Target, a DUF1573 domain-containing protein from Desulfobacula sp.: MKKKTIFYLIWVIVFSISSCYAQDWELIGEKSVVGKKKVTDIEINNQGTSYKKIRFGVKNTALTIRKIIAYSQDGQKYEIDSPSYIKKDEFSPSISFSEKGIKLIKVRLIYRTKRHVIVQLYGIKAST
Starting binder, a nanobody: EVQLQASGGGLVQAGGSLRLSCAASGSGFSVLDMAWYRQSPGKERELVAKSLRTHPYLADSVKGRFTISNDAAKNTVDLQMNSLKPEDTAVYYCNAEVVYLGDPDPDVEDVWGQGTQVTVSS

Co-folded model of the target and the binder:
Amino acid sequence: MKKKTIFYLIWVIVFSISSCYAQDWELIGEKSVVGKKKVTDIEINNQGTSYKKIRFGVKNTALTIRKIIAYSQDGQKYEIDSPSYIKKDEFSPSISFSEKGIKLIKVRLIYRTKRHVIVQLYGIKAST
Amino acid sequence: EVQLQASGGGLVQAGGSLRLSCAASGSGFSVLDMAWYRQSPGKERELVAKSLRTHPYLADSVKGRFTISNDAAKNTVDLQMNSLKPEDTAVYYCNAEVVYLGDPDPDVEDVWGQGTQVTVSS
């Protein structure tokens, strides 16, 4: 009985450590889109926050990203001409900004998809 | 082909007000965001205000004095300019970011109006 209890505690500790590795990436926006539109904007949750990295996740079907335009609170835009193909339930390559980050307000995608796709935008906060 | 028509410029005394208006007309495109830029003689064109839907941008030099508003159904953007200063004297340009609907491989393109003079006298 005591050996099983000790084994349970070790298992809980190992499991808890493993779950901490995902905390840097935060879901900051989401948009459902269809193939015929080809251009969409994803609005950012928690505006006023600076992000140093972003990436995209997709649900339901695959997504081709042809161009990304990031818009910051200071009126600047950042054009990222880095095409990528993202399979269902996978992530894009990450996009890095400066170490201070940008106060991101929205991201514009130029995209292709065959069917309805749910596009998720993730970000890593810049250091304060 | 998209065309931007701006109006509302002119001569005004310092402390006065003007309202600039810009409309995008034509067919076969969608307007995404609209903005106002200005250019004084010998200076580079600068962003004054940008209609980012629910998150308008205003340059620091005009905050509290200028207000940007848009009507997406009419493809119009307005710049309300209050408490005008001689330093606000410039040619004001309307800008629109557009996408052409018939393009099988679209991109976002900037379209510019021809400009309207604003002169603020002391």
């Amino acid at each position: 009985m005591k050996k099983k209890t000790i084994f349970y505690l070790i298992w809980v500790i190992v499991f808890s450590i493993s779950s901490c590795y995902a905390q840097d990436w935060e879901l900051i926006g989401e948009k459902s889109v269809v193939g015929k539109k080809k251009v969409t904007d994803i609005e950012i949750n928690n505006q006023g926050t600076s992000y140093k990295k972003i990436r995209f996740g997709v649900k339901n079907t695959a997504l081709t990203i042809r161009k990304i335009i990031a818009y910051s609170q200071d009126g600047q835009k950042y054009e990222i001409d880095s095409p990528s193909y993202i399979k269902k339930d996978e992530f894009s390559p990450s996009i890095s900004f400066s170490e201070k980050g940008i106060k991101l307000i929205k991201v514009r995608l130029i995209y292709r998809t065959k069917r309805h796709v749910i596009v998720q935008l993730y970000g890593i906060k810049a250091s304060t | 082909e998209v065309q931007l028509q701006a109006s509302g410029g002119g001569l005004v005394q310092a402390g006065g007000s003007l309202r600039l208006s810009c409309a995008a007309s034509g067919s076969g495109f969608s307007v995404l965001d609209m903005a106002w830029y200005r250019q004084s003689p010998g200076k580079e064109r600068e962003l004054v205000a940008k209609s980012l839907r629910t998150h308008p941008y205003l340059a620091d030099s005009v905050k509290g004095r200028f207000t940007i508003s848009n009507d997406a159904a009419k493809n119009t953007v307005d710049l309300q300019m209050n408490s005008l200063k001689p330093e606000d004297t410039a040619v004001y340009y309307c800008n629109a970011e557009v996408v052409y609907l018939g393009d099988p491989d679209p991109d976002v393109e900037d379209v510019w109006g021809q400009g309207t003079q604003v002169t603020v006298s002391s």

Residues are numbered sequentially along each chain as shown, not by an antibody numbering scheme. No laboratory measurements enter this account: the structures and the effects on binding are all computational predictions.

The site on the target is built mostly from strands, with a few loop residues at its edges. It is rich in positive charge, with Lys38, Arg66, Lys67, Lys77, Lys106, Arg108 and Arg112 all present. Between these lie hydrophobic or aromatic residues, among them Val39, Tyr71, Ile105 and Ile110, and a smaller acidic group formed by Asp41, Glu43 and Asp74.

In the starting model, the binder meets this surface with all three of its CDR loops. In CDR1, Leu32 rests against the target's Arg108, while Asp33 forms salt bridges with Lys106 and Arg108. CDR2 covers the region around Tyr71, Gln47, Ile105 and Gly75. CDR3 is strongly acidic: its Glu97, Asp105, Asp107 and Asp110 all pair with basic residues of the target. This starting design is the first incumbent, and each variant below is compared with the incumbent of its moment.

## Variant 1: L52I/D103E

The L52I/D103E variant's predicted binding to the target parallels that of the incumbent, which stays in place. Binder residue 52 is in CDR2, where Leu52 lies against the target's Tyr71. Ile52 instead contacts Ile105 and Lys106. In CDR3, Asp103 only grazes the target's Lys38, and Glu103 does the same. Both substitutions are conservative, one exchanging hydrophobic side chains of similar size and the other keeping the negative charge, which may be why the pair has little net effect.

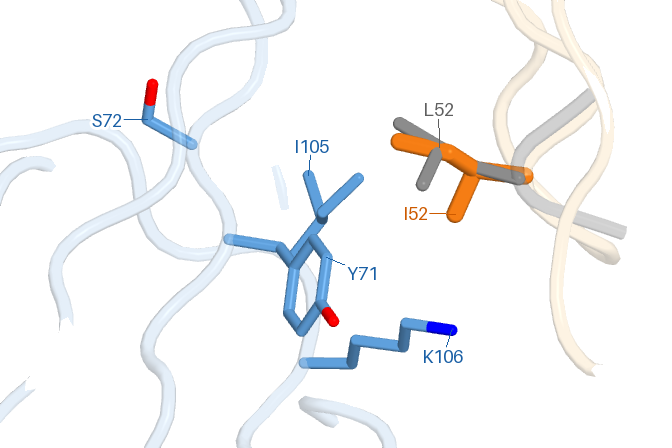
Close-up of L52I, with the old side chain in gray, the new one in orange and the target's Tyr71, Ser72, Ile105 and Lys106 in blue. Only one of the repeated predictions is pictured each time, with dashes for its possible hydrogen bonds; the text follows the consensus of the predictions, so the two can differ.

## Variant 2: E97L

Under E97L, the predicted affinity of this binder does not move, and the incumbent is retained. Glu97, in CDR3, is well connected in the incumbent: it hydrogen-bonds to the target's Tyr71, lies against the same residue, and forms salt bridges with Lys77 and Arg108. Leu97 has no charge with which to replace these interactions and keeps no lasting contact with the target. The binder is also modelled in a different pose. The lost contacts alone would suggest weaker binding, so they do not explain the result; the new pose may compensate, but the contacts at this position cannot show how.

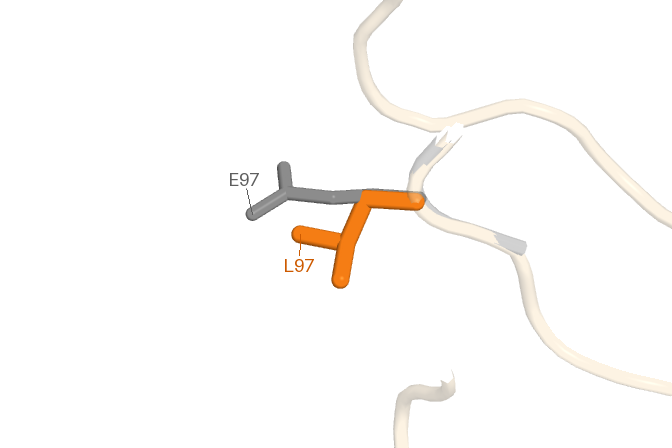
Close-up of E97L, with the old binder laid onto the new pose and no target residue near enough to be drawn.

## Variant 3: V99R

Applied to the incumbent, V99R is predicted to disfavor binding, by a plain margin, and it is not carried forward. Val99 is a CDR3 residue that makes only slight contact with the target's Val39. Arg99 reaches further: its side chain hydrogen-bonds to the backbone of Lys37 and lies against Val39. The variant therefore gains contacts and still loses ground. A likely reason is charge, since the substitution brings a positive side chain to a stretch of the target that already holds Lys37 and Lys38.

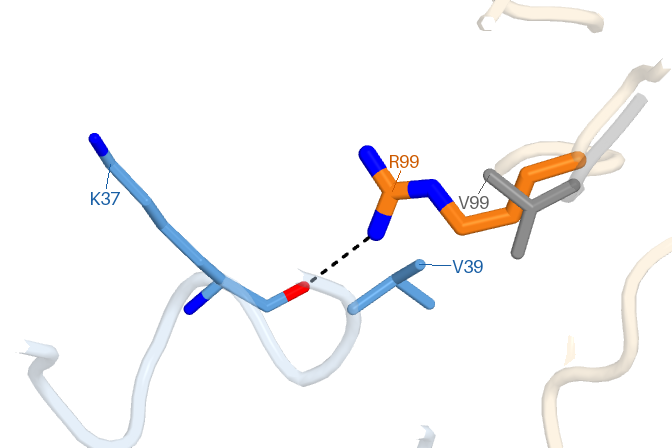
Close-up of V99R, with the target's Lys37 and Val39.

## Variant 4: Y57T

The Y57T variant's binding to the target is predicted to underperform the incumbent, again plainly, so Tyr57 is kept. This CDR2 residue covers the target's Asp74 and Gly75. Thr57 still touches both, and its side chain adds a hydrogen bond to the backbone of Gln73. Elsewhere, the binder's Leu52 loses its contact with Tyr71. The new hydrogen bond apparently does not repay the loss of a large aromatic ring, which can cover more of the surface than threonine can.

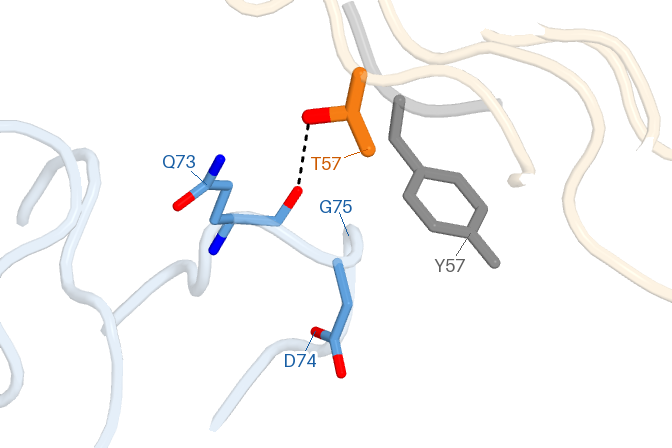
Close-up of Y57T, with the target's Gln73, Asp74 and Gly75.

## Variant 5: L32Q

Under L32Q, the predicted affinity of this binder moves downward by a large margin, and the incumbent stands. Leu32 is the CDR1 residue that rests against the target's Arg108. With Gln32, the model no longer settles on a reliable placement of the binder, so no new contacts can be described. Glutamine is similar in length to leucine but polar, which suggests that this position depends on hydrophobic character.

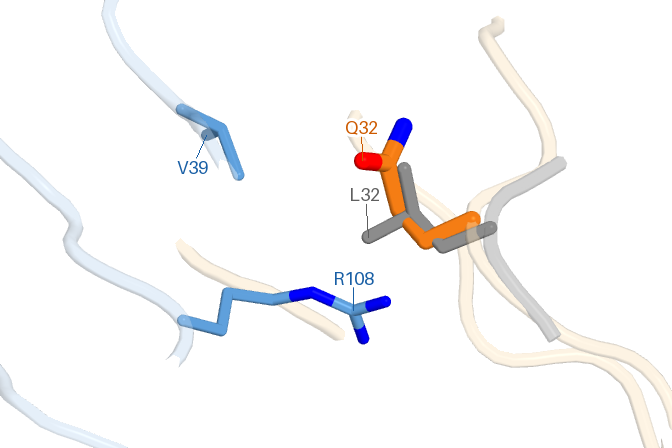
Close-up of L32Q, with the target's Val39 and Arg108.

## Variant 6: P104K

Applied to the incumbent, P104K is predicted to be binding-neutral, and the design does not change. Pro104, in CDR3, contributes a hydrogen bond from its backbone to the target's Lys38. Lys104 keeps that bond, which may explain why the side chain can be exchanged at little cost. The neighboring Asp105 loses its salt bridge with the target's Arg66, yet the overall prediction stays about level.

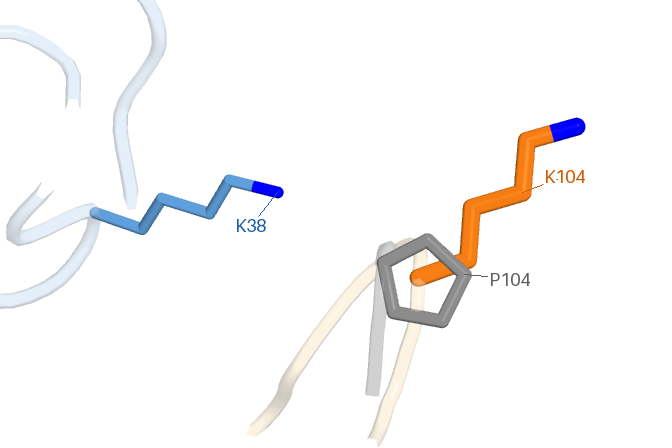
Close-up of P104K, with the target's Lys38.

## Variant 7: L32P/D105L

The L32P/D105L variant's predicted binding to the target falls far below that of the incumbent, and neither substitution is kept. In the incumbent, Leu32 lies against the target's Arg108, while Asp105 of CDR3 contacts Arg66 and forms salt bridges with both Arg66 and Arg112. With the two changes together, no dependable placement emerges. D105L removes a negative charge that faces two arginines, a plausible source of loss. Residue 32 has already proved sensitive in the L32Q variant, however, and the pair does not show how much each change contributes.

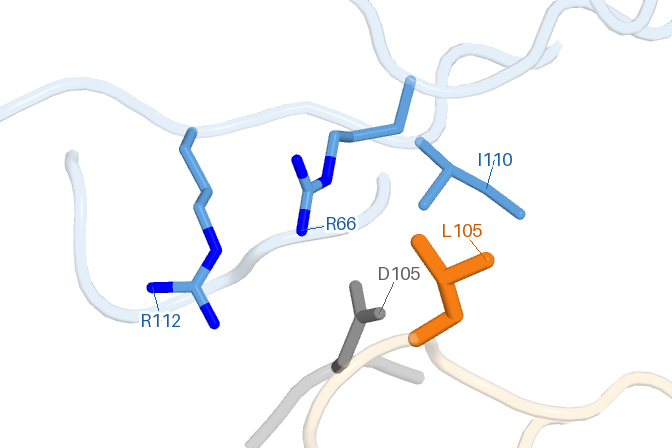
Close-up of D105L, with the target's Arg66, Ile110 and Arg112.

## Variant 8: H55N/P104W

Under H55N/P104W, the affinity of this binder is predicted to move downward, plainly though not drastically, and the incumbent remains. His55, in CDR2, hydrogen-bonds to the target's Gln47 and rests against Gln47 and Ile105; Asn55 only brushes Glu43 and Gln47. In CDR3, Trp104 lies against Arg112, but the backbone hydrogen bond that Pro104 makes to Lys38 is gone. Contacts shift elsewhere too: Leu52 moves from Tyr71 to Glu43, and Tyr57 leaves Asp74. Asparagine is smaller than histidine and lacks its aromatic ring, which may contribute, but the two substitutions cannot be separated.

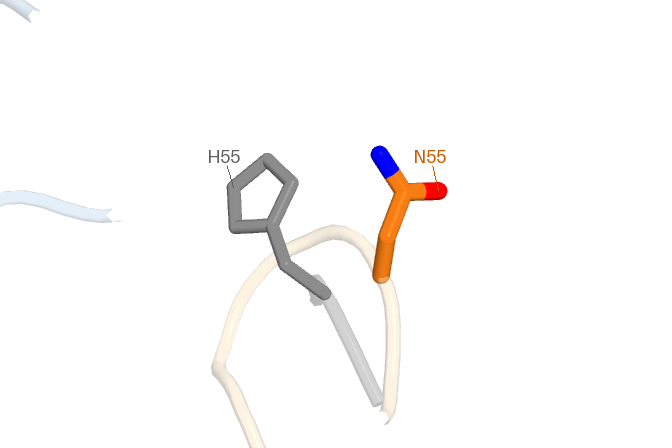
Close-up of H55N, with the old binder laid onto the new pose and no target residue near enough to be drawn.

## Variant 9: Y57R/P106L

Applied to the incumbent, Y57R/P106L is predicted to disfavor binding strongly, and it is set aside. Tyr57 covers the target's Asp74 and Gly75 from CDR2, and Pro106 rests against Lys38 from CDR3. Once both are replaced, the model gives no trustworthy position for either new side chain. Arginine is as long as tyrosine but has no aromatic ring, and Y57T has already shown a cost when the ring is lost. The share due to P106L remains unknown.

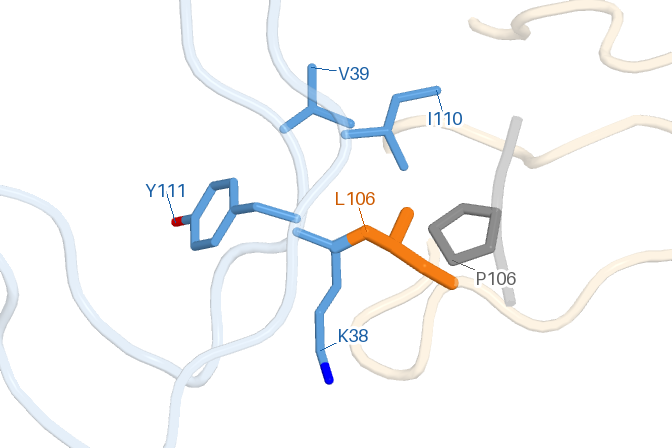
Close-up of P106L, with the target's Lys38, Val39, Ile110 and Tyr111.

## Variant 10: T54G/H55Y

The T54G/H55Y variant's predicted binding to the target parallels that of the incumbent, which is left unchanged. Both residues are in CDR2. Thr54 has no lasting contact with the target at this stage, and neither does Gly54. Tyr55 reproduces what His55 does, with a hydrogen bond to Gln47 and contact with Gln47 and Ile105. Tyrosine, like histidine, is aromatic and able to hydrogen-bond, which fits the level result.

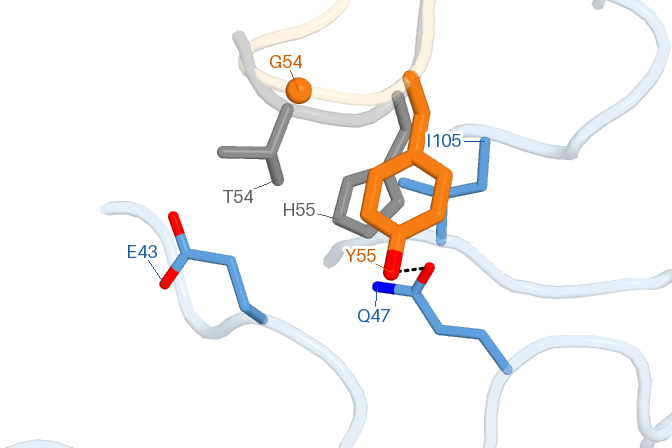
Close-up of H55Y and T54G, with the target's Glu43, Gln47 and Ile105.

## Variant 11: D110N

Under D110N, the predicted affinity of this binder moves sharply downward, and Asp110 is retained. This CDR3 residue forms a salt bridge with the target's Lys77. Asparagine is nearly the same size as aspartate but has no charge, and with Asn110 the model finds no reliable placement. Because size hardly changes, the loss most likely reflects the missing negative charge.

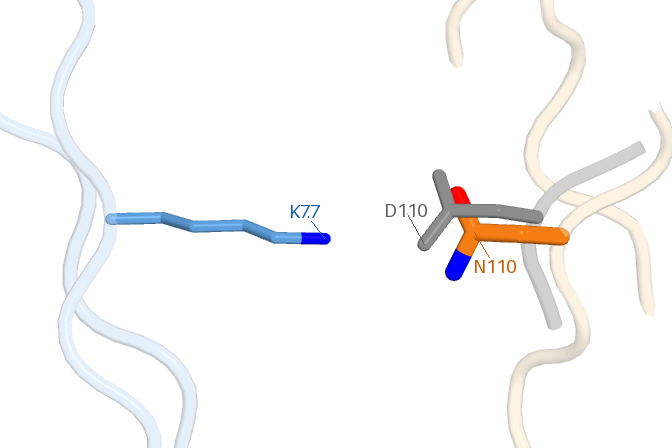
Close-up of D110N, with the target's Lys77.

## Variant 12: P106E

Applied to the incumbent, P106E is predicted to disfavor binding by a large margin, and it is not adopted. Pro106 rests against the target's Lys38 from CDR3, and Glu106 still does. A negative side chain beside a lysine would ordinarily look favorable, so neither the contacts nor simple charge pairing explains the size of the drop.

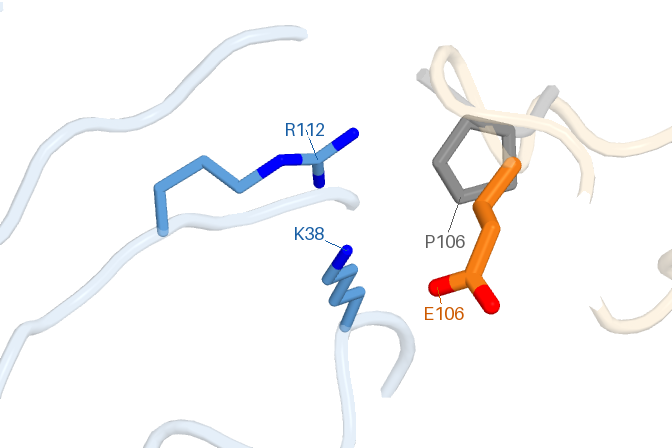
Close-up of P106E, with the target's Lys38 and Arg112.

## Variant 13: L52M/H55Y

The L52M/H55Y variant's binding to the target is predicted to outperform the incumbent plainly, and it becomes the new incumbent with both substitutions carried forward. In CDR2, Leu52 lies against the target's Tyr71, whereas Met52 contacts Ile105 and Lys106. Tyr55 keeps the contact that His55 has with Gln47 and Ile105, but not its hydrogen bond to Gln47. Methionine is longer and more flexible than leucine, which may help it fit this surface. Still, the contacts do not fully explain the gain: Ile52 made the same shift in L52I/D103E without benefit, and H55Y was neutral alongside T54G. The improvement belongs to the pair.

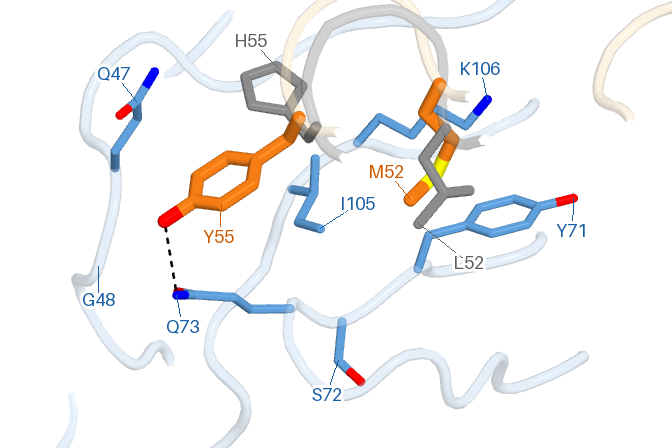
Close-up of H55Y and L52M, with the target's Gln47, Gly48, Tyr71, Ser72, Gln73, Ile105 and Lys106.

## Variant 14: R53G

Under R53G, the predicted affinity of this binder moves upward, again plainly, and the variant replaces the incumbent. In the starting model, Arg53 of CDR2 pairs with the target's Asp41 but also sits near the like-charged Lys106. In the present incumbent it only skims Glu43. Gly53 itself does little more, touching Glu43 and Lys106 lightly. The gains appear next door: Met52 now also reaches Tyr71 and Gly75, and the backbone of Thr54 hydrogen-bonds to Glu43. Removing a bulky, positively charged side chain probably lets its neighbors approach the target more closely.

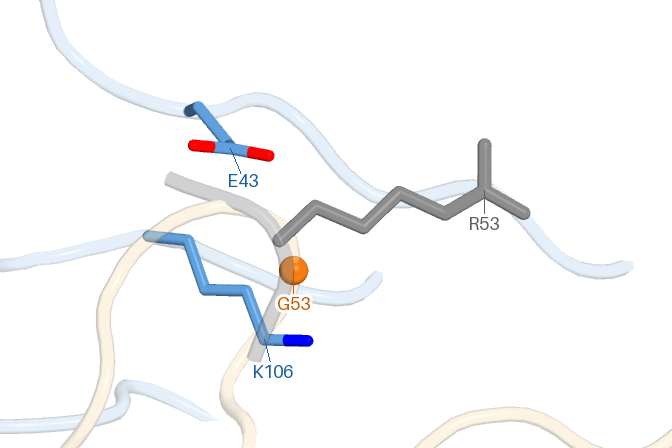
Close-up of R53G, with the target's Glu43 and Lys106.

## Variant 15: M52H

Applied to the incumbent, M52H is predicted to disfavor binding strongly, and Met52 stays. Met52 lies against the target's Tyr71, Gly75 and Ile105. His52 keeps Tyr71 and Ile105 and adds Lys106, but gives up Gly75. Around it, Thr54 loses both its backbone hydrogen bond to Glu43 and its packing there, and Tyr55 loses a hydrogen bond to Gln73. A new contact between the binder's Val108 and the target's Ile69 does not make up for this. Histidine is more polar than methionine, which may suit this partly hydrophobic spot less well.

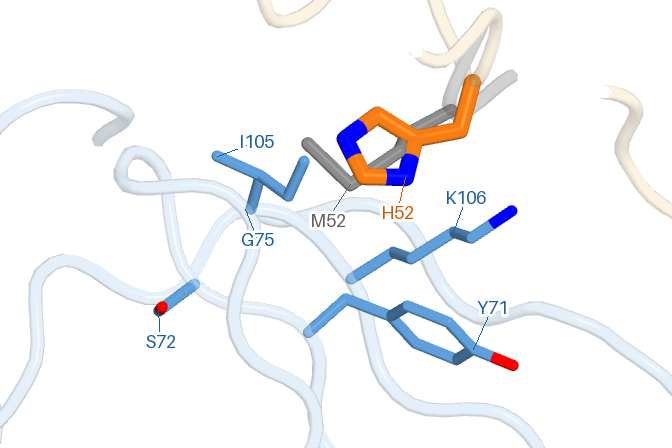
Close-up of M52H, with the target's Tyr71, Ser72, Gly75, Ile105 and Lys106.

## Variant 16: Y57R/D103N

The Y57R/D103N variant's predicted binding to the target underperforms the incumbent by a wide margin, and neither change is kept. Tyr57 now covers Asp74 and Gly75, with its side chain hydrogen-bonded to the backbone of Asp74. Arg57 merely grazes both residues. In CDR3, the backbone of Asn103 gains a hydrogen bond to Lys38, as does that of Leu101, but Leu47 and Met52 lose their contacts with Gly75. The loss of the aromatic ring at position 57 is a reasonable suspect, as in Y57T, though D103N may also contribute.

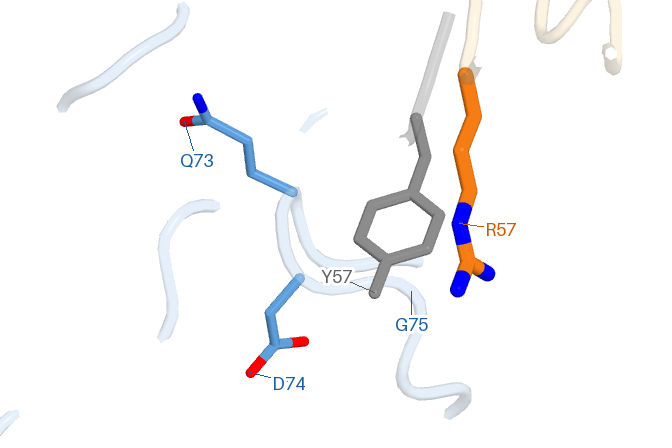
Close-up of Y57R, with the target's Gln73, Asp74 and Gly75.

## Variant 17: T54S

Under T54S, the predicted affinity of this binder does not move, and the incumbent is unchanged. In this background, Thr54 of CDR2 hydrogen-bonds to the target's Glu43 through both backbone and side chain, and also rests against it. Ser54 keeps both hydrogen bonds and loses only the packing. Serine lacks threonine's methyl group, and that small loss appears to matter little here.

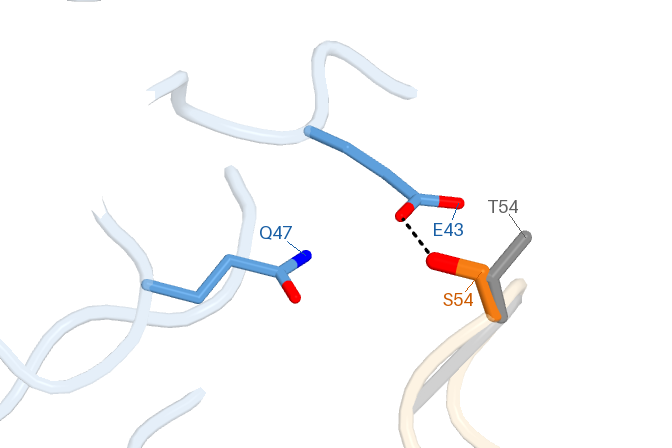
Close-up of T54S, with the target's Glu43 and Gln47.

## The final design

The overall best is the starting nanobody with L52M/R53G/H55Y, all in CDR2. It is predicted to bind far better than the starting design, through a confidently modelled interface.

Final binder: EVQLQASGGGLVQAGGSLRLSCAASGSGFSVLDMAWYRQSPGKERELVAKSMGTYPYLADSVKGRFTISNDAAKNTVDLQMNSLKPEDTAVYYCNAEVVYLGDPDPDVEDVWGQGTQVTVSS

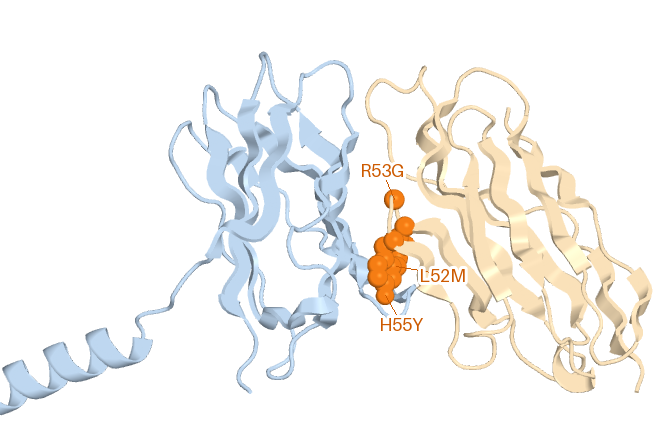
The whole final complex, with the target in pale blue, the binder in pale orange and the side chains that differ from the start shown as orange spheres.

## What this target wants from a binder

The predictions favor an acidic CDR3 against the target's basic surface. Asp110 is the clearest case, since losing its charge opposite Lys77 is costly. Asp105, facing Arg66, is probably similar, but it was changed only together with Leu32. Glu97 makes many contacts, yet its replacement was tolerated in another pose, so its importance is uncertain. Added positive charge at position 99, near Lys37 and Lys38, is best avoided.

Position 32 favors a hydrophobic side chain beside Arg108, and position 57 favors the aromatic ring of tyrosine over Asp74 and Gly75. At position 52, methionine is the best choice seen and histidine a poor one. Tyrosine at position 55 is compatible with strong predicted binding, though its own contribution was never isolated. Glycine at position 53 is favored over arginine, apparently because it makes room for its neighbors.

Pro106 is best left alone, although the contacts do not say why. Positions 54 and 104 are more forgiving: serine serves at 54, and lysine at 104, where the backbone makes the key contact. More contacts do not guarantee better predicted binding, as V99R shows; the character of the side chain and the fit of its neighbors matter as well.